Designing a minibinder against a DUF2185 protein

The target, a DUF2185 domain-containing protein from Bacillota: MNHTTVITTKNIVNGEKDILLVSHDEDDGMWEFLEGDVVKEEEAMIISLYEMVNIDPTVNQIADLPLGWIAYRDSKLDAWTKRKNE

The starting binder: MIAETIIEVFREYGQEELAEAVERYLEGEDAIEVAREIADKIKERFPGVTEGQRRKLVAYFYAGLTNFEDRPPELEEEFAEFLRRLLEEILRQ

A model of the two together, with the target as the first chain:
């Protein structure tokens, strides 16, 4: 359902930064949508997957990212590169 | 609601000190400091918790305690369920 919770950052939600790293975490199943930098815990935001897609529809391109994998890109204009997070 | 969920789980698993830390947040202590205290103690007490998991727990507690003002209640309910299950898996170790 579109109320599935995901974690992102305040700067992504407010439009100041683009999503450059996506992680589908093996340990707890959480989806993370990050700026590609080390993220401070106090910048963490919980939103719905629906809200995340509204912010940046290109995340639909990696909706099939398997558990334990990440997707990253150099900019919002670049294609995603996927790899297993080892 | 998130605070109540966290307190309830901690008390169910005999973690009174951790539940009291959440109550200190409710009494006005800073959310990020409480989140860090709780995550640090969980890692100390449950050696299966990695440093990466500890950092995520800080984020989950902080965001869980502070993110849901003026948000749809269904979102808070979904995160509460996620967090309850996660904590139960950790505390059962």

The target's site combines acidic residues (Asp25, Asp27, Asp28, Glu32, Glu41, Glu42, Glu51) with nonpolar strand residues, including Ile7, Met30 and Ala44 through Ile47. The binder faces it mainly with helices 4 and 5. All structures and effects here come from computer prediction, not measurement. Each mutant is compared with the current lead, initially the starting binder, and residues belong to the binder unless marked as the target's.

1. Could Leu75Glu + Phe82Trp give the binder a tighter hold? Result: No, the predicted hold is looser. In helix 5, Leu75 packs against target Thr5, Ile47 and Ser48. Glutamate keeps only Ser48, adding a hydrogen bond there, and brings like charge near target Glu51. Trp82 retains phenylalanine's contacts with target Asp28 and Met30, so position 75 is the likelier culprit.

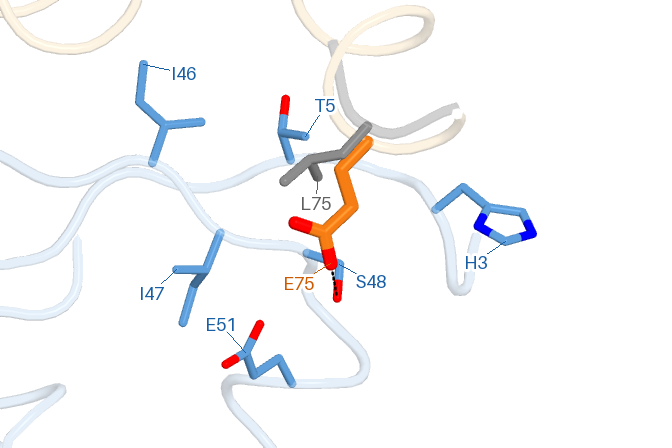
Leu75Glu near target Thr5, Ile47, Ser48 and Glu51, with the old side chain gray, the new one orange and target residues blue. Only one of the repeated predictions is pictured each time, with dashes for its possible hydrogen bonds; the text goes by what most predictions agree on, which may be fewer bonds.

2. Assume Lys56Arg + Glu74Gln were introduced. Is binding predicted to drop? Result: Yes, sharply. Lys56 in helix 4 forms salt bridges with target Asp25, Asp27 and Asp28, and arginine misses Asp28. Gln74 in helix 5 gains contact with target His3, but Arg71 loses its hydrogen bond to the backbone of target Ile46. Lysine may fit the aspartate cluster better, though neither edit is tested alone.

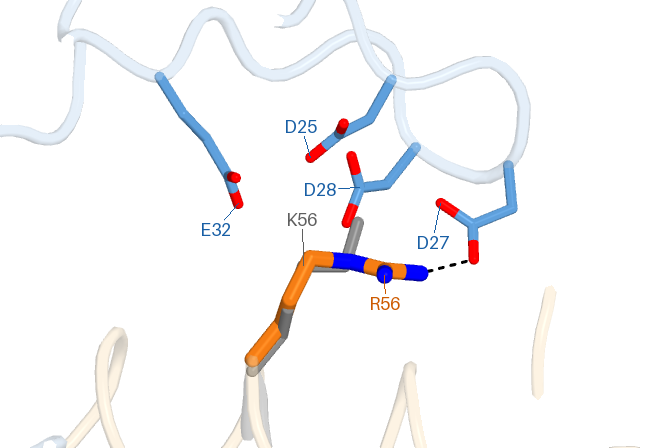
Lys56Arg beside target Asp25, Asp27 and Asp28.

3. Tighter or looser binding after Ile32Val + Tyr60Ile? Result: Much looser, as modelled. Tyr60 in helix 4 lies against target Ile7, Asp28 and Met30 and hydrogen-bonds to Asp28; isoleucine, lacking the ring and hydroxyl, reaches only Ile7. In helix 3, the shorter Val32 keeps target Glu42 but loses Glu41, and Arg36's salt bridge to Glu42 breaks. Either edit could contribute.

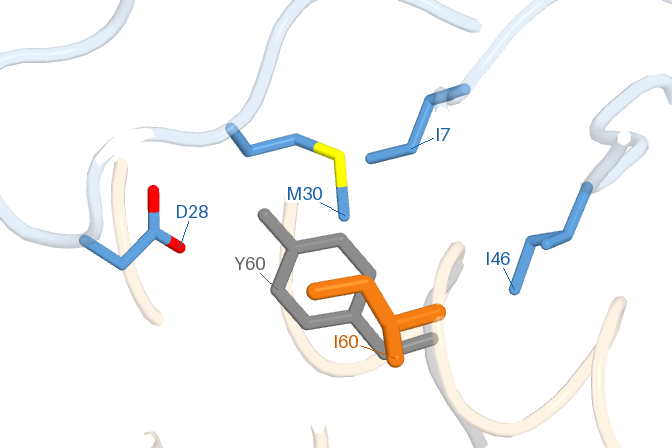
Tyr60Ile beside target Ile7, Asp28 and Met30.

4. True or false: Glu89Ser would cost the binder some binding. Result: True, binding is predicted to weaken. Neither side chain at this helix 5 position makes lasting contact with the target, so the contacts do not explain the loss.

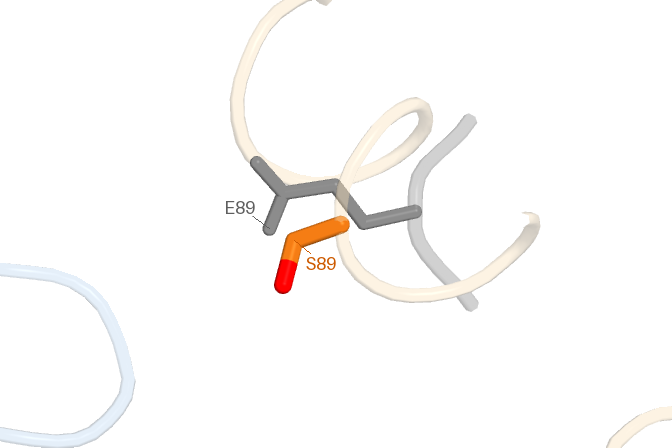
Glu89Ser, with no target residue near enough to draw.

5. Predict the consequence of Leu75Glu + Glu78Arg for target engagement. Result: Much weaker engagement is expected. Arg78 in helix 5 adds a hydrogen bond to its existing neighbor, target His3. Glu75, however, gives up all of leucine's packing and again sits near target Glu51. Lost packing and charge repulsion plausibly outweigh the new bond.

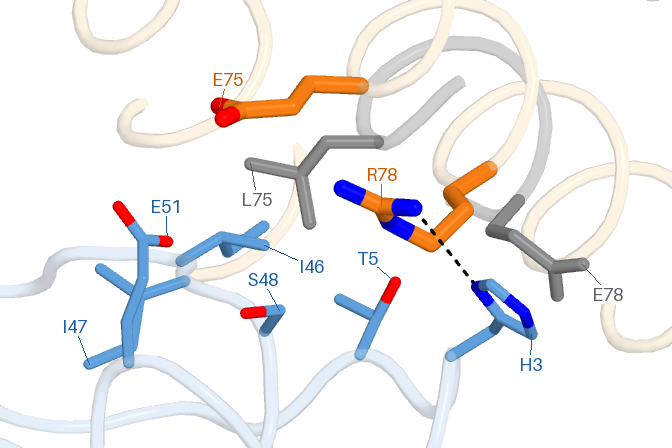
Leu75Glu + Glu78Arg near target His3, Thr5, Ile47, Ser48 and Glu51.

6. Does Arg54Ser + Leu86Arg reduce the binder's affinity? Result: No, computed affinity increases. Leu86 in helix 5 only grazes target Asp28, whereas arginine forms a salt bridge with target Asp27, to which Gln53 now hydrogen-bonds too. Ser54 in helix 4 gives up only a marginal contact with target Glu41. The new charge pairing is the likely benefit, though the edits are not separated. This mutant becomes the current lead.

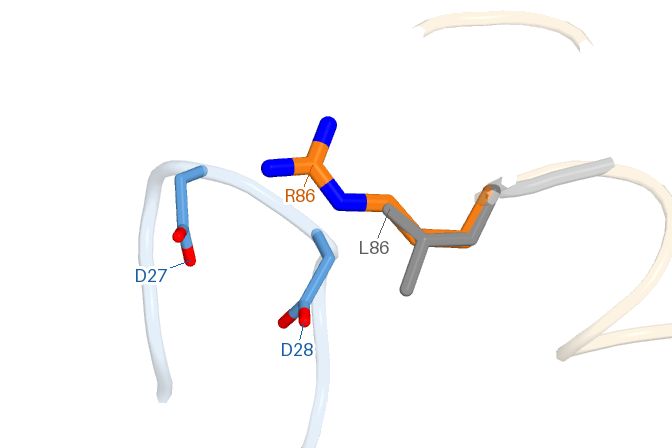
Leu86Arg beside target Asp27 and Asp28.

7. Could Glu74His + Arg86His tighten the hold? Result: No, the modelled hold loosens. His86, shorter and mostly uncharged, rests against target Asp28 and forfeits the salt bridge to Asp27. Glu74 packs against target His3 in the current lead, while His74 scarcely reaches it. The outcome is consistent with a need for positive charge at position 86, without isolating it.

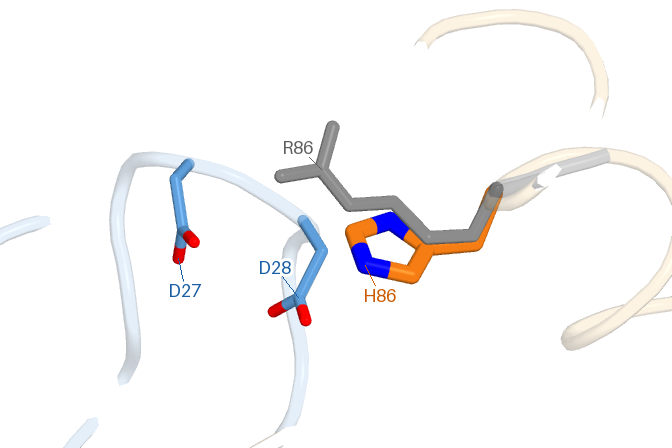
Arg86His beside target Asp27 and Asp28.

8. Assume Glu88Arg were introduced. Is binding predicted to drop? Result: No, it is predicted to stay about level. This helix 5 position has no stable target contact before or after, so extra positive charge apparently does little without a partner in reach. The edit is not kept.

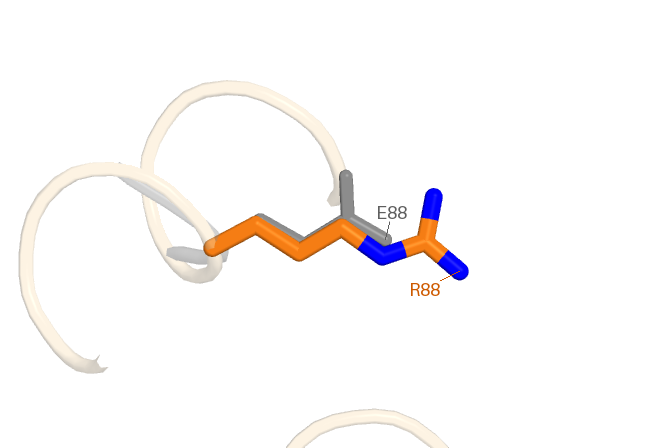
Glu88Arg, with no target residue within drawing range.

9. Tighter or looser binding after Ile32Thr + Glu74Lys? Result: Looser, by prediction. Ile32 packs against target Glu41 and Glu42, but the smaller, polar threonine only brushes Glu42. Ala59 also loses touch with Glu41, although Arg36 gains a salt bridge to it. Lys74 preserves the contact with target His3, which points tentatively to position 32.

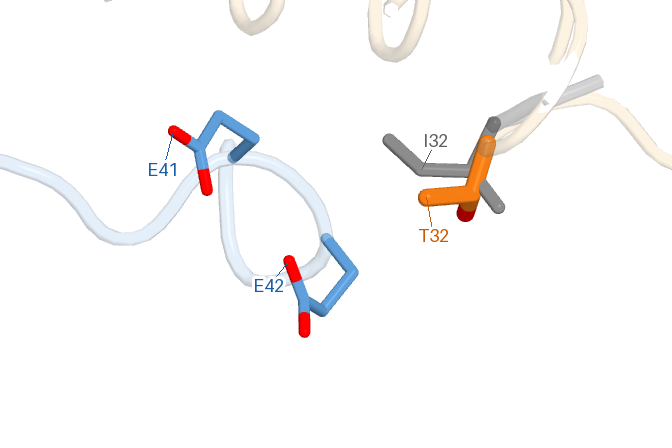
Ile32Thr beside target Glu41 and Glu42.

10. True or false: Leu75Met + Phe79Ile would cost the binder some binding. Result: True, the predicted loss is large. Met75 keeps leucine's partners and adds target Ile46. Phe79, also in helix 5, spans target Thr5 and Ile46, while isoleucine reaches only Ile46. The loop residue Phe68 shifts from target Ile46 to Met45, and Gln53 loses its bond to target Asp27. Side-chain shape seems to matter here, since both replacements are still hydrophobic.

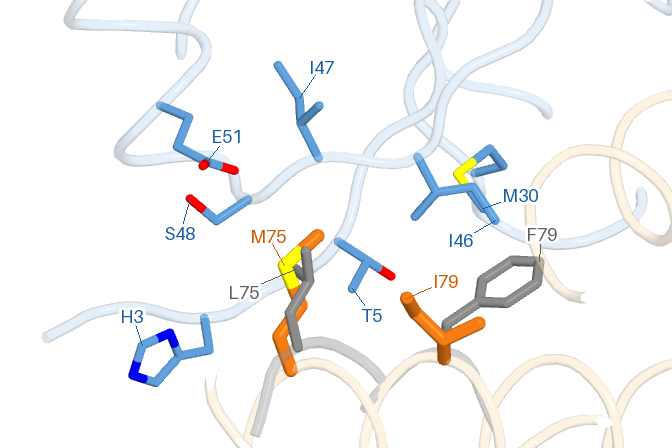
Leu75Met + Phe79Ile near target Thr5, Ile46, Ile47 and Ser48.

11. Predict the consequence of Leu75Ser for target engagement. Result: Far weaker engagement is predicted. The mutant cannot be placed reliably on the target, so its contacts are unknown. Serine is presumably too small and polar to replace leucine against target Thr5, Ile47 and Ser48. As a lone edit, it shows that position 75 matters in its own right.

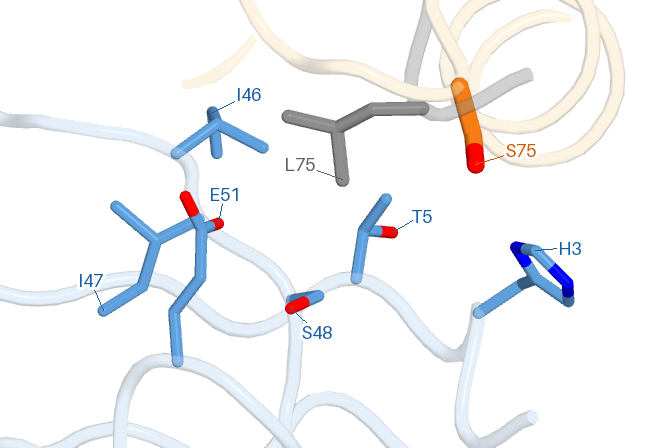
Leu75Ser laid onto the earlier design's pose, near target Thr5, Ile47 and Ser48.

12. Does Glu20Arg reduce the binder's affinity? Result: No, computed affinity seems steady. Position 20 lies in helix 2, where neither residue engages the target, which probably explains why reversing its charge matters so little. The current lead stays.

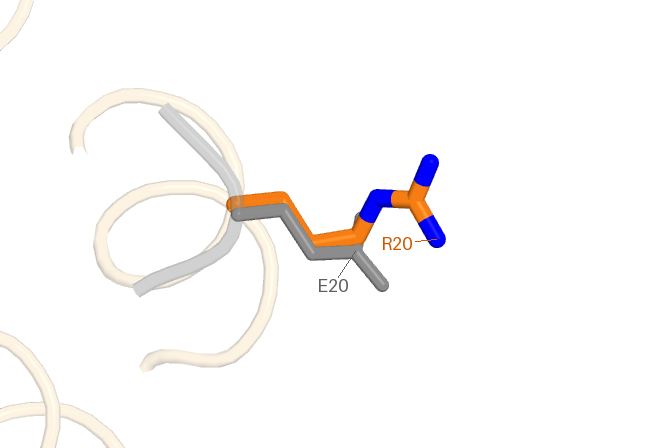
Glu20Arg, too far from the target for any of its residues to be drawn.

13. Could Ala59Arg give the binder a tighter hold? Result: Yes, a tighter hold is predicted. Ala59 in helix 4 touches only target Glu41. Arginine extends along target Val39, Glu41 and Ala44 and forms a salt bridge with target Glu32. Arg36 gains a bridge to Glu41, while Ala63 loses contact with target Ile46. A long side chain with a charged tip appears to supply both packing and charge pairing. This mutant becomes the current lead.

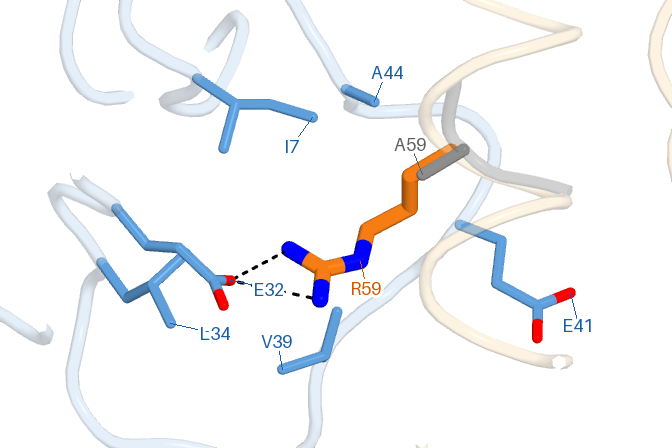
Ala59Arg among target Glu32, Val39, Glu41 and Ala44.

14. Assume Arg59Ala + Arg71Lys were introduced. Is binding predicted to drop? Result: Yes, it is predicted to drop. Returning to Ala59 removes the bridge to target Glu32 and the packing against Val39 and Ala44. In the loop before helix 5, Arg71 bonds to the backbone of target Ile46 and pairs with target Glu51; lysine keeps the charge but does neither. The reversion alone should weaken binding, so lysine's share is uncertain.

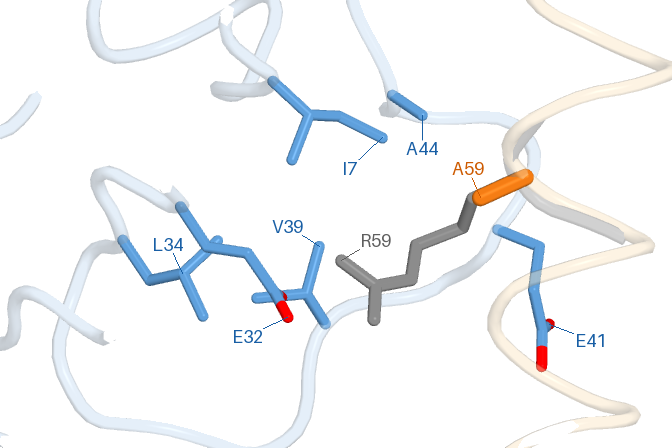
Arg59Ala among target Glu32, Val39, Glu41 and Ala44.

15. Tighter or looser binding after Tyr60Ala + Ala63Leu? Result: Far looser, as computed. Leu63 in helix 4 extends alanine's contact with target Ala44 to Ile7 and Ile46, but Ala60 loses all of tyrosine's packing and its hydrogen bond to target Asp28. The salt bridges from Arg36 and Arg55 to target Glu41 also disappear. Losing tyrosine is a likely cause, though leucine may also crowd the interface.

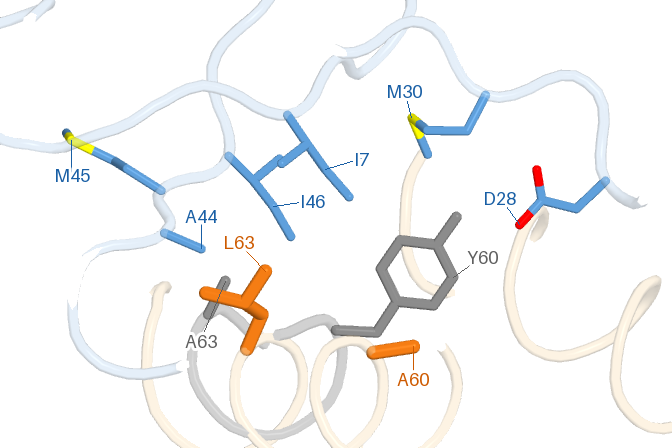
Tyr60Ala + Ala63Leu near target Ile7, Asp28, Met30, Ala44 and Ile46.

16. True or false: Val58His would cost the binder some binding. Result: True, a large loss is predicted. Both residues at this helix 4 position pack against target Glu41, but with histidine, Arg36 loses its salt bridges to target Glu41 and Glu42. The bulkier ring may disturb the arrangement those bridges need.

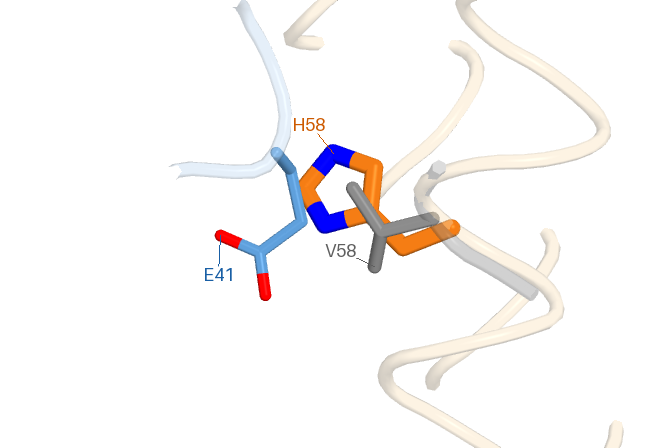
Val58His beside target Glu41.

The best design overall is mutant 13, carrying Arg54Ser + Ala59Arg + Leu86Arg. Its modelled interface is confident, and it is predicted to bind far better than the starting binder.

Its sequence: MIAETIIEVFREYGQEELAEAVERYLEGEDAIEVAREIADKIKERFPGVTEGQSRKLVRYFYAGLTNFEDRPPELEEEFAEFLRRRLEEILRQ

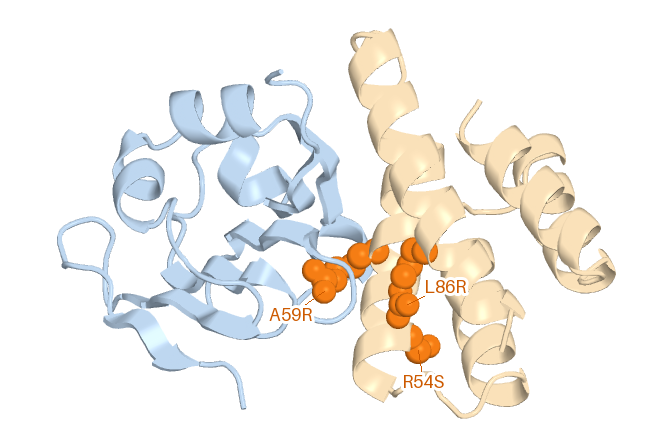
The whole final complex, with the target pale blue, the binder pale orange and side chains that differ from the start as orange spheres.

For this target, the predictions favor positive side chains placed within reach of its acidic residues: Arg59 at target Glu32, Arg86 at Asp27, Lys56 at the aspartate cluster, Arg36 at Glu41 and Glu42, and Arg71 at Glu51. They also favor closely fitted packing: Leu75 against target Thr5, Ile47 and Ser48, Phe79 against Thr5 and Ile46, Tyr60 against Ile7 and Met30 with its hydrogen bond to Asp28, and Ile32 and Val58 against Glu41. Single edits support Arg59, Leu75 and Val58 directly; the other preferences are inferred from paired edits or contacts.

The predictions argue against serine or glutamate at position 75, histidine at 58, and smaller residues at 32, 60 or 79. Even swaps between lysine and arginine can lose contacts. Positive charge added away from the interface brings no predicted gain, and positions without contacts are not always free to change, as Glu89Ser shows.